Nanobody design against a DUF3945 domain-containing protein from Carboxylicivirga linearis

Target sequence: RMYIPDQFMGHTFTNEEKTALINDRNMGKVIELQDLSGKKDKYFIGVDSKTNEIIPLKQKNINLSDKIKGVGLSEEQKQTLMNGGKVNLQGMTGKNDKKFSATLQVDPAGRTIAFSDFKQAKKQQVKEENTETVKKGKGIKVG

Starting nanobody sequence: QVQLQESGGGLVQAGGSLRLSCAASGNTYGVYEMGWYRQAPGKEREFVAAIMYDGEATYADSVKGRFTISRDNAKNTVYLQMNSLKPEDTAVYYCASDGGQYWGQGTQVTVSS

In silico complex, binder last:
Amino acid sequence: RMYIPDQFMGHTFTNEEKTALINDRNMGKVIELQDLSGKKDKYFIGVDSKTNEIIPLKQKNINLSDKIKGVGLSEEQKQTLMNGGKVNLQGMTGKNDKKFSATLQVDPAGRTIAFSDFKQAKKQQVKEENTETVKKGKGIKVG
Amino acid sequence: QVQLQESGGGLVQAGGSLRLSCAASGNTYGVYEMGWYRQAPGKEREFVAAIMYDGEATYADSVKGRFTISRDNAKNTVYLQMNSLKPEDTAVYYCASDGGQYWGQGTQVTVSS
Repeated sequence: RMYIPDQFMGHTFTNEEKTALINDRNMGKVIELQDLSGKKDKYFIGVDSKTNEIIPLKQKNINLSDKIKGVGLSEEQKQTLMNGGKVNLQGMTGKNDKKFSATLQVDPAGRTIAFSDFKQAKKQQVKEENTETVKKGKGIKVG
Repeated sequence: QVQLQESGGGLVQAGGSLRLSCAASGNTYGVYEMGWYRQAPGKEREFVAAIMYDGEATYADSVKGRFTISRDNAKNTVYLQMNSLKPEDTAVYYCASDGGQYWGQGTQVTVSS
């Protein structure tokens, strides 16, 4: 059975945090932890799928690119990811140049960005384009 | 539960070297931070060095340049290479992990003049 301690590196887990770690293996947020030297820093918290151990990952050790699989990240999306949240990103280029969407989240145990909820995009939604130009797009005017 | 077991302590002449080891065992779930504290008789326990799973190391000022901490993640083992030892390094050295969550029983290091 998975064991989540009441305290870890100076942080007392709430019941909600324990539930997230048990159910999702990812706390979904960033918290402050204190290391052996007494230094405090911000960390993502996950659970290793093989060992069931609590895995902290320093927020500063994740550097987000401006783009993921060819799609740019907005500032809001970057902030959401860097705070442990989930971002649904559409229009990414996968293998064989096929477009797909997925839910992204920092995976502390894997020390990477994890993708889930994959969907093969058959066609990107065309945004409304400038009214001053003749457009080749397939979209409708955005209201 | 994680159990920490130190080894490598002993008696050494000033200027000499020792290498301490600390192995994590039991229900080890990938200990993120491992490190060392020490306590001399009549003194407060003090931080010596720590190393994160990714290799980032931190040292107390009193040991910088003389001590090197390293780890083998496959073995869940941390090492403290202590060079240029001084009598004031005499202490019980305790292995610790994850901000002080787990502690070993300690290993004696004695540096003679």

The site spanned target strand residues Gln34, Asp35, Asn52 to Ile54, Pro56 and Lys58, with loops contributing Tyr3, Pro5, Gln7 to Gly10, Leu36, Ser37 and Thr51. At the start, binder Glu33, Tyr37, Phe47, Ala50 and Ala96 surrounded target Leu36, while binder Asp54 and Glu56 formed salt bridges with target Arg111 and Lys58. Numbering is sequential along each chain, not an antibody scheme.

All structures and binding outcomes here were computed, not measured. Each step altered the template, the best design so far, and was compared with it. Changes were carried forward only where a new template is named.

1. Serine in place of Tyr29, in CDR1, was likely a wash for predicted binding. The tyrosine had packed on target Thr51 and hydrogen-bonded through its backbone to Glu53. Serine instead bonded to the backbone of target Tyr3 and paired backbones with Ile54, while binder Tyr53 gained a hydrogen bond to target Glu53. The new contacts apparently offset the old.

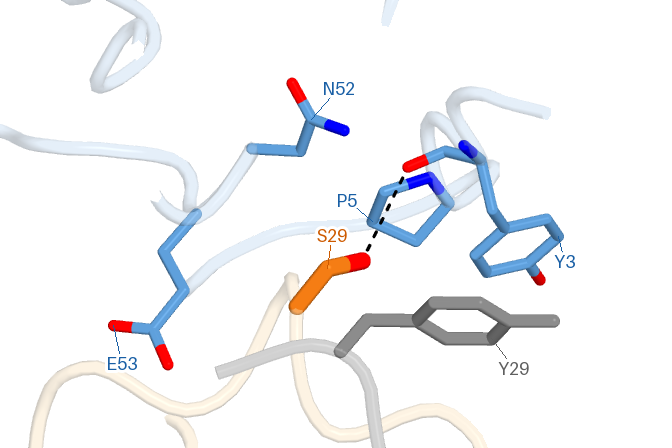
Serine (orange) in place of Tyr29 (gray), with target Tyr3, Pro5, Asn52 and Glu53 (blue) and the old binder laid onto the new pose. The close-ups each come from a single predicted structure, whose polar contacts are dashed; some don't hold up in repeat predictions, and the text doesn't count them.

2. The variant with isoleucine in place of Asp54, in CDR2, was modelled as a weaker binder. The salt bridge to target Arg111 became simple packing, and binder Ala96 lost its contact with target Leu36. A hydrocarbon side chain was probably a poor substitute for the charge pair.

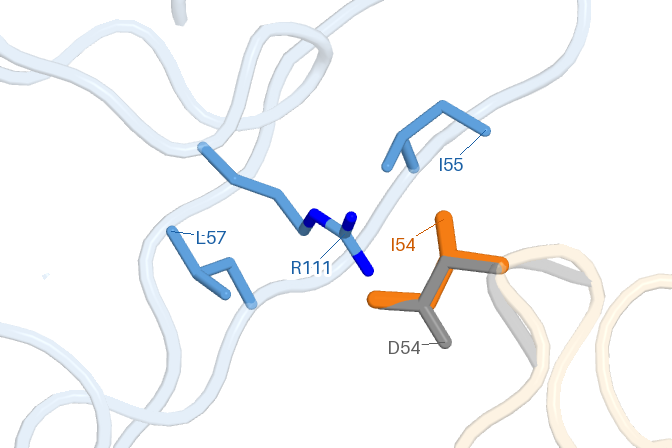
Isoleucine in place of Asp54, with target Ile55, Leu57 and Arg111.

3. Phenylalanine in place of Tyr29, with serine for Asp98 and tyrosine for Gln101 in CDR3, left predicted binding about unchanged. Phe29 lay against target Tyr3, Pro5 and Asn52 to Ile54. Where the old CDR3 residues had only grazed the target, Ser98 bonded to its Met9 backbone and Tyr101 packed on its Gln7. These added contacts brought no evident net gain.

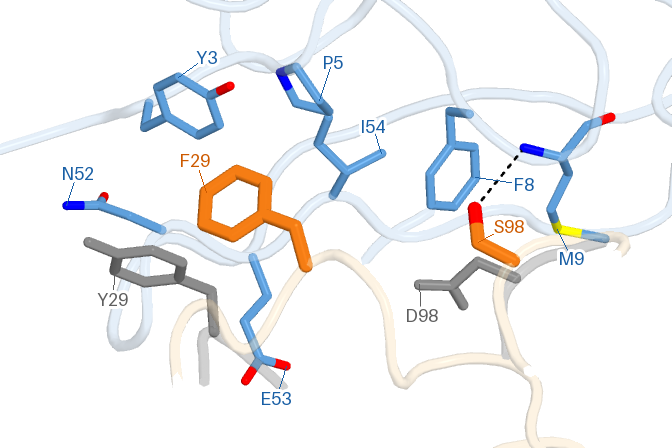
Phenylalanine in place of Tyr29 and serine in place of Asp98, with target Tyr3, Pro5, Phe8, Met9 and Asn52 to Ile54.

4. My reading of the prediction was that aspartate in place of Tyr29 weakened binding. It still packed on target Thr51 but lost the backbone hydrogen bond to Glu53. Since neutral serine had been tolerated, a negative charge near that target glutamate was a plausible cause.

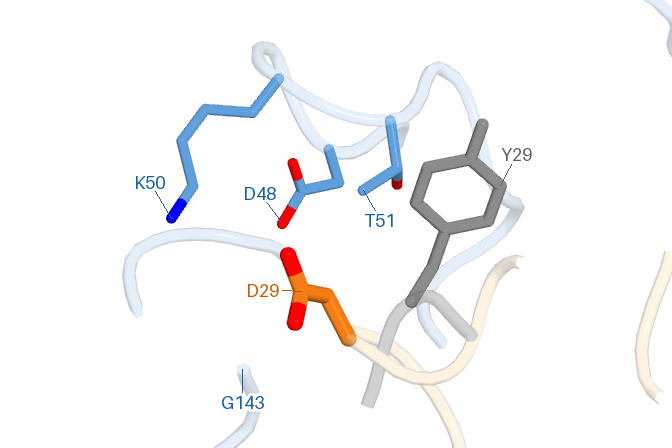
Aspartate in place of Tyr29, with target Asp48, Lys50 and Thr51.

5. Proline in place of Tyr29, with leucine for Tyr32 in CDR1, was likely a wash in the model. Pro29 only brushed target Ile54. Leu32 kept the tyrosine's packing on target Pro56 and exchanged Tyr43 for Phe8, both greasy partners for a leucine. Neither binder ring appeared essential.

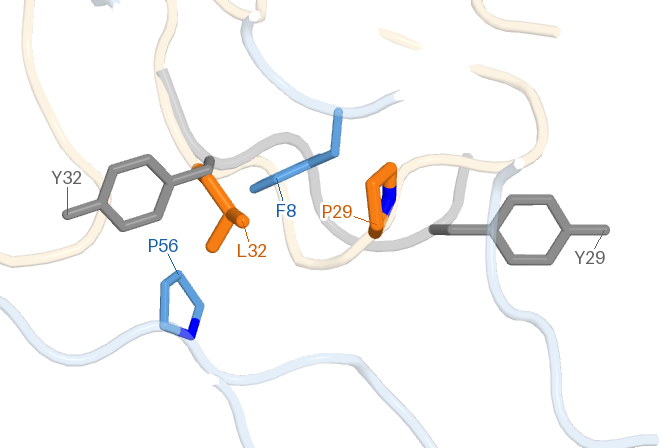
Proline in place of Tyr29 and leucine in place of Tyr32, with target Phe8 and Pro56.

6. With leucine in place of Gly35, Thr58 and Gly99, one in each CDR, the modelled variant seemed a far weaker binder. No reliable pose emerged. All three original residues had lightly touched the target around Leu36 and Ser37, suggesting crowding, though this step could not apportion blame.

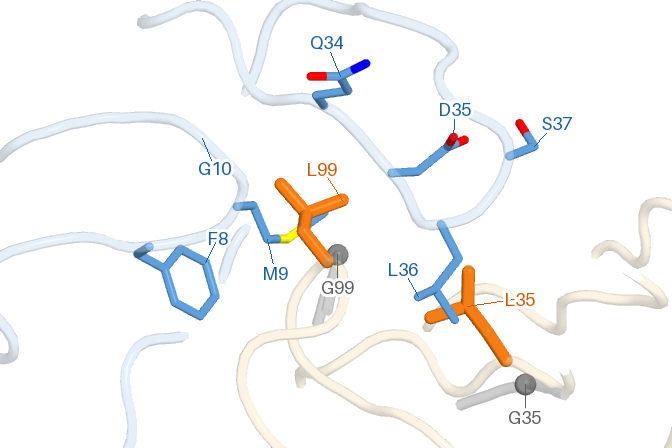
Leucine in place of Gly99 and Gly35, laid onto the earlier pose, with target Phe8 to Gly10 and Gln34 to Ser37.

7. Leucine in place of Gly99 alone weakened predicted binding, and the model could not place the binder confidently. The glycine had skimmed target Met9 and Gln34 to Leu36. There was probably no room for leucine, or CDR3 needed glycine's backbone flexibility.

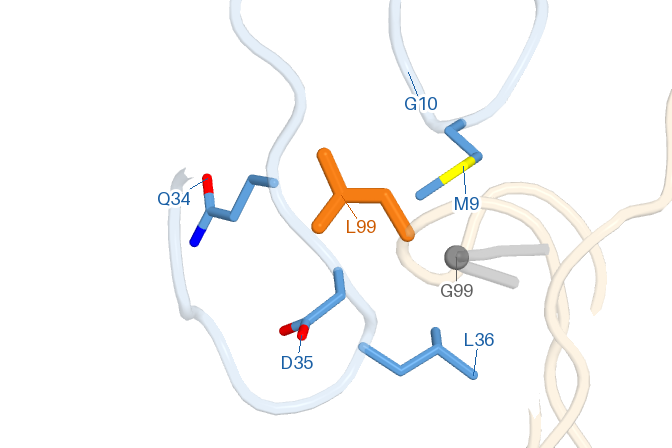
Leucine in place of Gly99, with target Met9, Gly10 and Gln34 to Leu36.

8. My guess from the model was that alanine in place of Gly35 greatly weakened binding. The glycine had just touched target Leu36, and one added methyl group left the pose uncertain. I inferred that the missing side chain made space for that leucine.

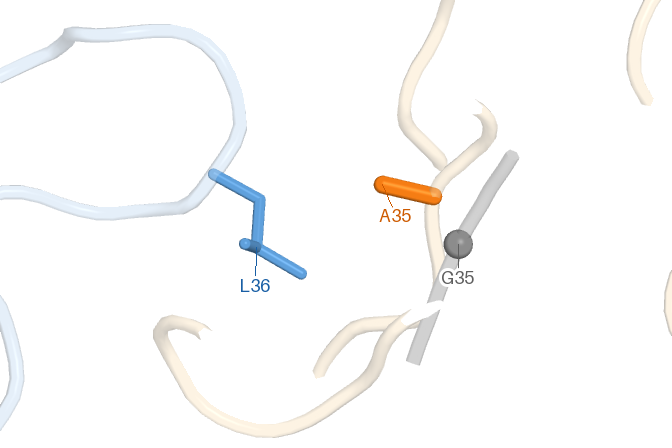
Alanine in place of Gly35, with target Leu36.

9. Arginine in place of Thr58, with phenylalanine for Gly99, was likely a large setback for predicted binding. Two light contacts beside the target's Leu36 and Ser37 gave way to no dependable pose. Bulk at position 99 was again suspect, but the arginine's share was unresolved.

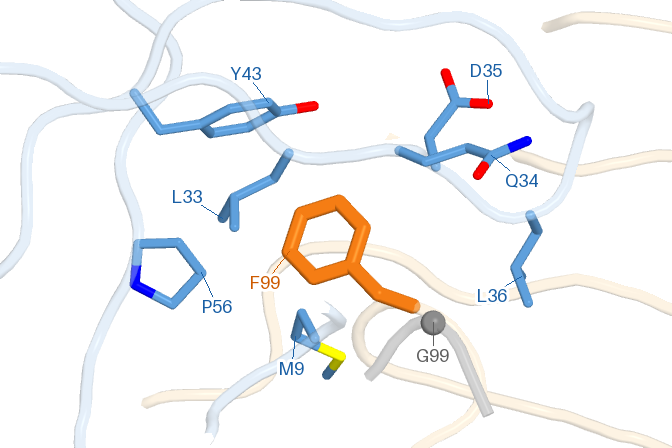
Phenylalanine in place of Gly99, with target Met9, Leu33 to Leu36, Tyr43 and Pro56.

10. The variant with leucine in place of Tyr29, arginine for Asp98 and glutamine for Gly99 appeared a much weaker binder when modelled. Without a credible pose, no new contacts could be read. Polar glutamine might have crowded target Leu36 as the greasy replacements seemed to, although the other changes could have contributed.

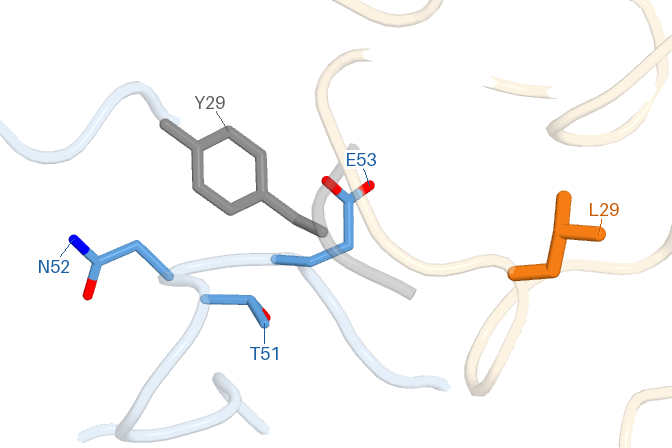
Leucine in place of Tyr29, laid onto the earlier pose, with target Thr51, Asn52 and Glu53.

11. Isoleucine in place of Tyr29, lysine for Gly35 and leucine for Gly99 sharply weakened predicted binding. The complex was again unresolved. Both glycines beside target Leu36 had proved sensitive individually, so little could be learned about the isoleucine.

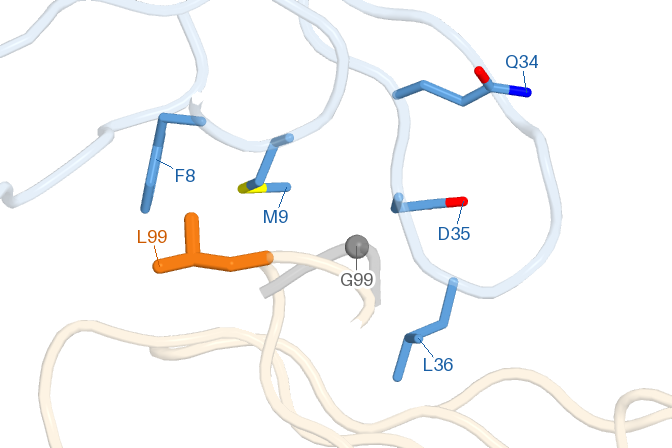
Leucine in place of Gly99, laid onto the earlier pose, with target Phe8, Met9 and Gln34 to Leu36.

12. I took the prediction to mean that arginine in place of Tyr53, in CDR2, with aspartate for Gln101, strengthened binding. The tyrosine had made no consistent contact, whereas arginine packed on target Glu53 and formed a salt bridge with it. Asp101, like the glutamine, only skirted the target loop beginning at Gln7. The charge pair was the more obvious explanation, though neither change was tested alone. This design became the template.

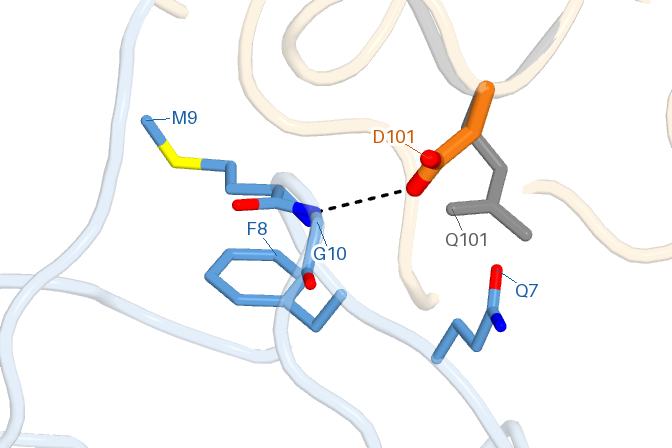
Aspartate in place of Gln101, with target Gln7 to Gly10.

13. Serine in place of Tyr29, arginine for Glu33 in CDR1 and tyrosine for Ala96 in CDR3 were likely a major setback in the model. No trustworthy pose remained. Despite the like charge of target Asp35, Glu33 had packed on it and Leu36 and bonded to the Leu36 backbone. Arginine might have forfeited that fit, or Tyr96 might have crowded the leucine.

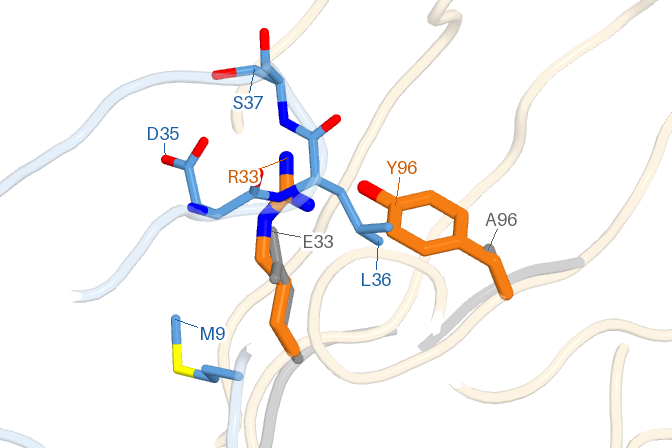
Arginine in place of Glu33 and tyrosine in place of Ala96, laid onto the earlier pose, with target Met9 and Asp35 to Ser37.

14. The variant with valine in place of Tyr29 and phenylalanine for Glu33 was modelled as a far weaker binder, with no settled pose. Tyr29 had been touching target Asn52 and pairing backbones with Ile54, but its position had tolerated several substitutions. I suspected the loss of Glu33, since phenylalanine could not reproduce its hydrogen bond to target Leu36.

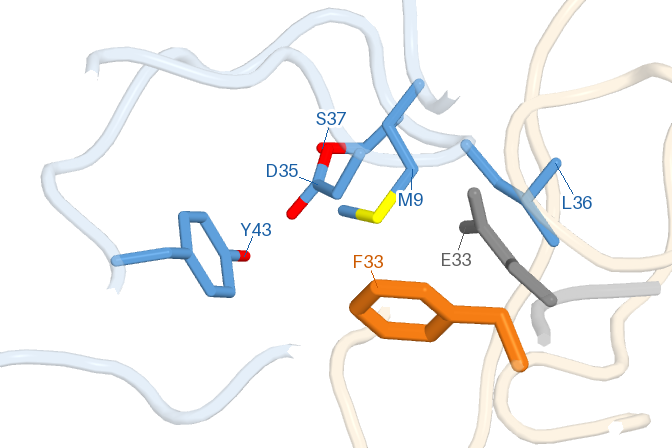
Phenylalanine in place of Glu33, with target Met9, Asp35 to Ser37 and Tyr43.

15. Glycine in place of Asn27 in CDR1, methionine for Thr58 and leucine for Ala96 weakened predicted binding. Position 27 lost its packing on target Tyr3, while binder Met58, Leu96 and Tyr29 gained packing on target Asp35, Leu36 and Pro5, respectively. These mixed contacts did not single out a cause.

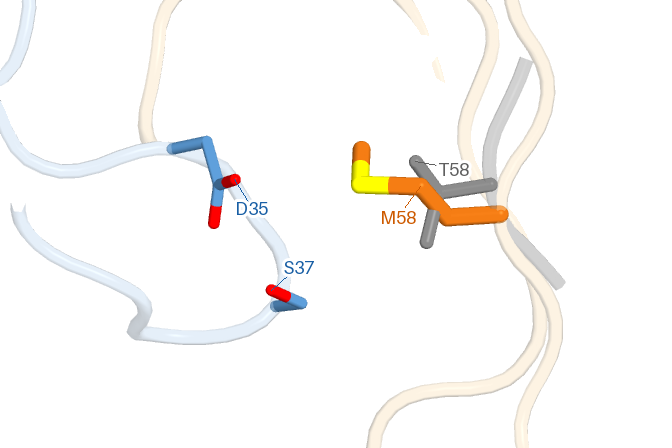
Methionine in place of Thr58, with target Asp35 and Ser37.

16. My guess from the model was that phenylalanine in place of Asp101 strengthened binding. The ring packed on target Gln7, which aspartate had only brushed. Binder Asp98 also gained a backbone hydrogen bond with target Gly10, and Tyr29 packed on target Tyr3. Closer seating of CDR3 might have explained the gain. This became the template.

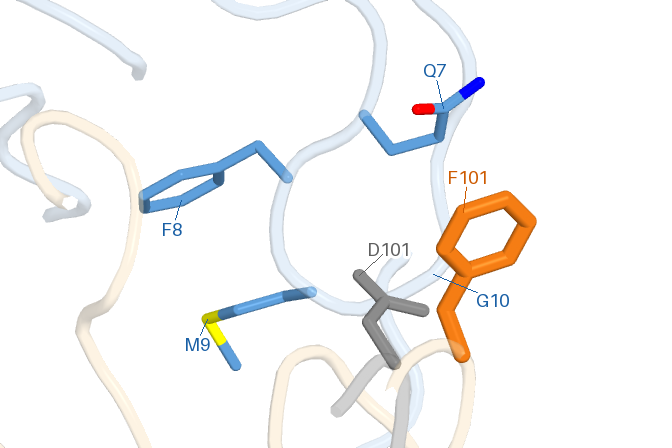
Phenylalanine in place of Asp101, with target Gln7 to Gly10.

17. Lysine in place of Ala50, in CDR2, was likely a large setback for predicted binding. Alanine had packed on target Leu36, and the variant could not be placed with confidence. A long, charged side chain probably did not fit this snug, hydrophobic spot.

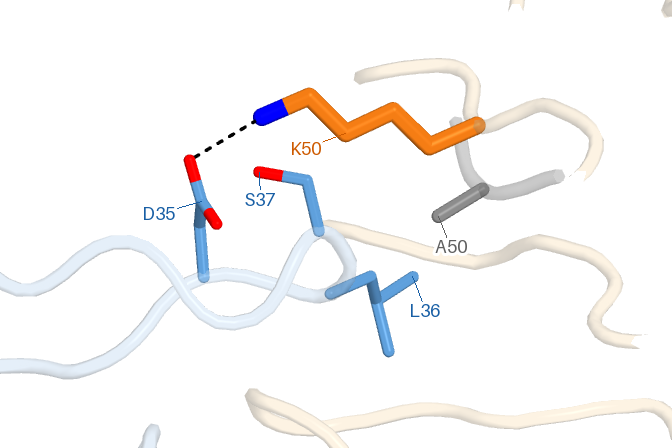
Lysine in place of Ala50, with target Asp35, Leu36 and Ser37.

18. The variant with isoleucine in place of Val31 in CDR1, asparagine for Asp98 and aspartate for Phe101 seemed a stronger binder when modelled. Neither residue at 31 touched the target consistently. Asn98 kept the packing on target Met9 but not the backbone bond to Gly10. Asp101 now packed on target Gln7 and Phe8 and hydrogen-bonded to Gln7 and the Met9 and Gly10 backbones. Binder Tyr29 left target Tyr3 and regained its backbone bond with Ile54. Aspartate had lost to phenylalanine earlier, so its value apparently depended on the accompanying changes, perhaps the removal of the nearby charge at 98. All three changes were kept.

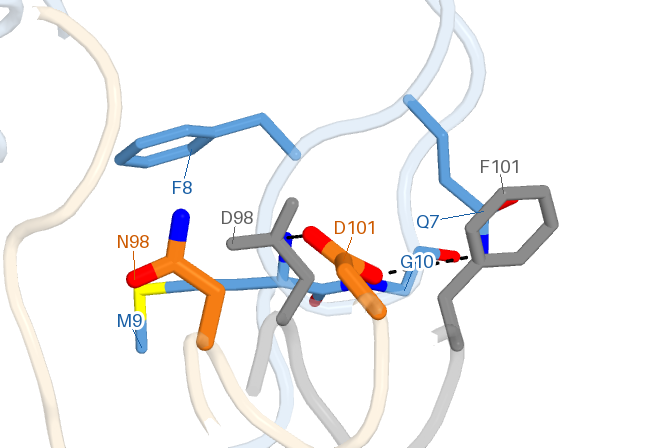
Asparagine in place of Asp98 and aspartate in place of Phe101, with target Gln7 to Gly10.

The best design carried Ile31, Arg53, Asn98 and Asp101. It was predicted to bind far better than the starting nanobody, with moderate confidence in the interface.

Final sequence: QVQLQESGGGLVQAGGSLRLSCAASGNTYGIYEMGWYRQAPGKEREFVAAIMRDGEATYADSVKGRFTISRDNAKNTVYLQMNSLKPEDTAVYYCASNGGDYWGQGTQVTVSS

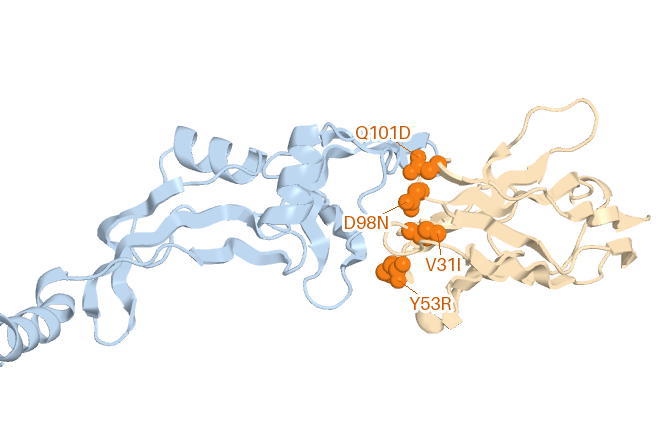
The whole final complex, with the target pale blue, the binder pale orange and side chains differing from the start as orange spheres.

The predictions favored a close fit around target Leu36. Binder Tyr37, Phe47, Ala50 and Ala96 supplied packing, Glu33 and Tyr37 bonded to the leucine's backbone, and Gly35 and Gly99 apparently left it room. Enlarging either glycine or putting lysine at 50 was disfavored, and both variants lacking Glu33 fared badly, though each carried other changes.

Farther out, the favored designs paired binder Arg53 with target Glu53 and engaged the target's Gln7 to Gly10 loop through CDR3, best with neutral Asn98 beside a hydrogen-bonding Asp101. Binder position 32 accepted an aromatic or aliphatic side chain against target Pro56, and position 29 tolerated several neutral residues but not aspartate. The predictions also preferred aspartate to isoleucine at binder position 54, although its salt bridge was not among the final contacts.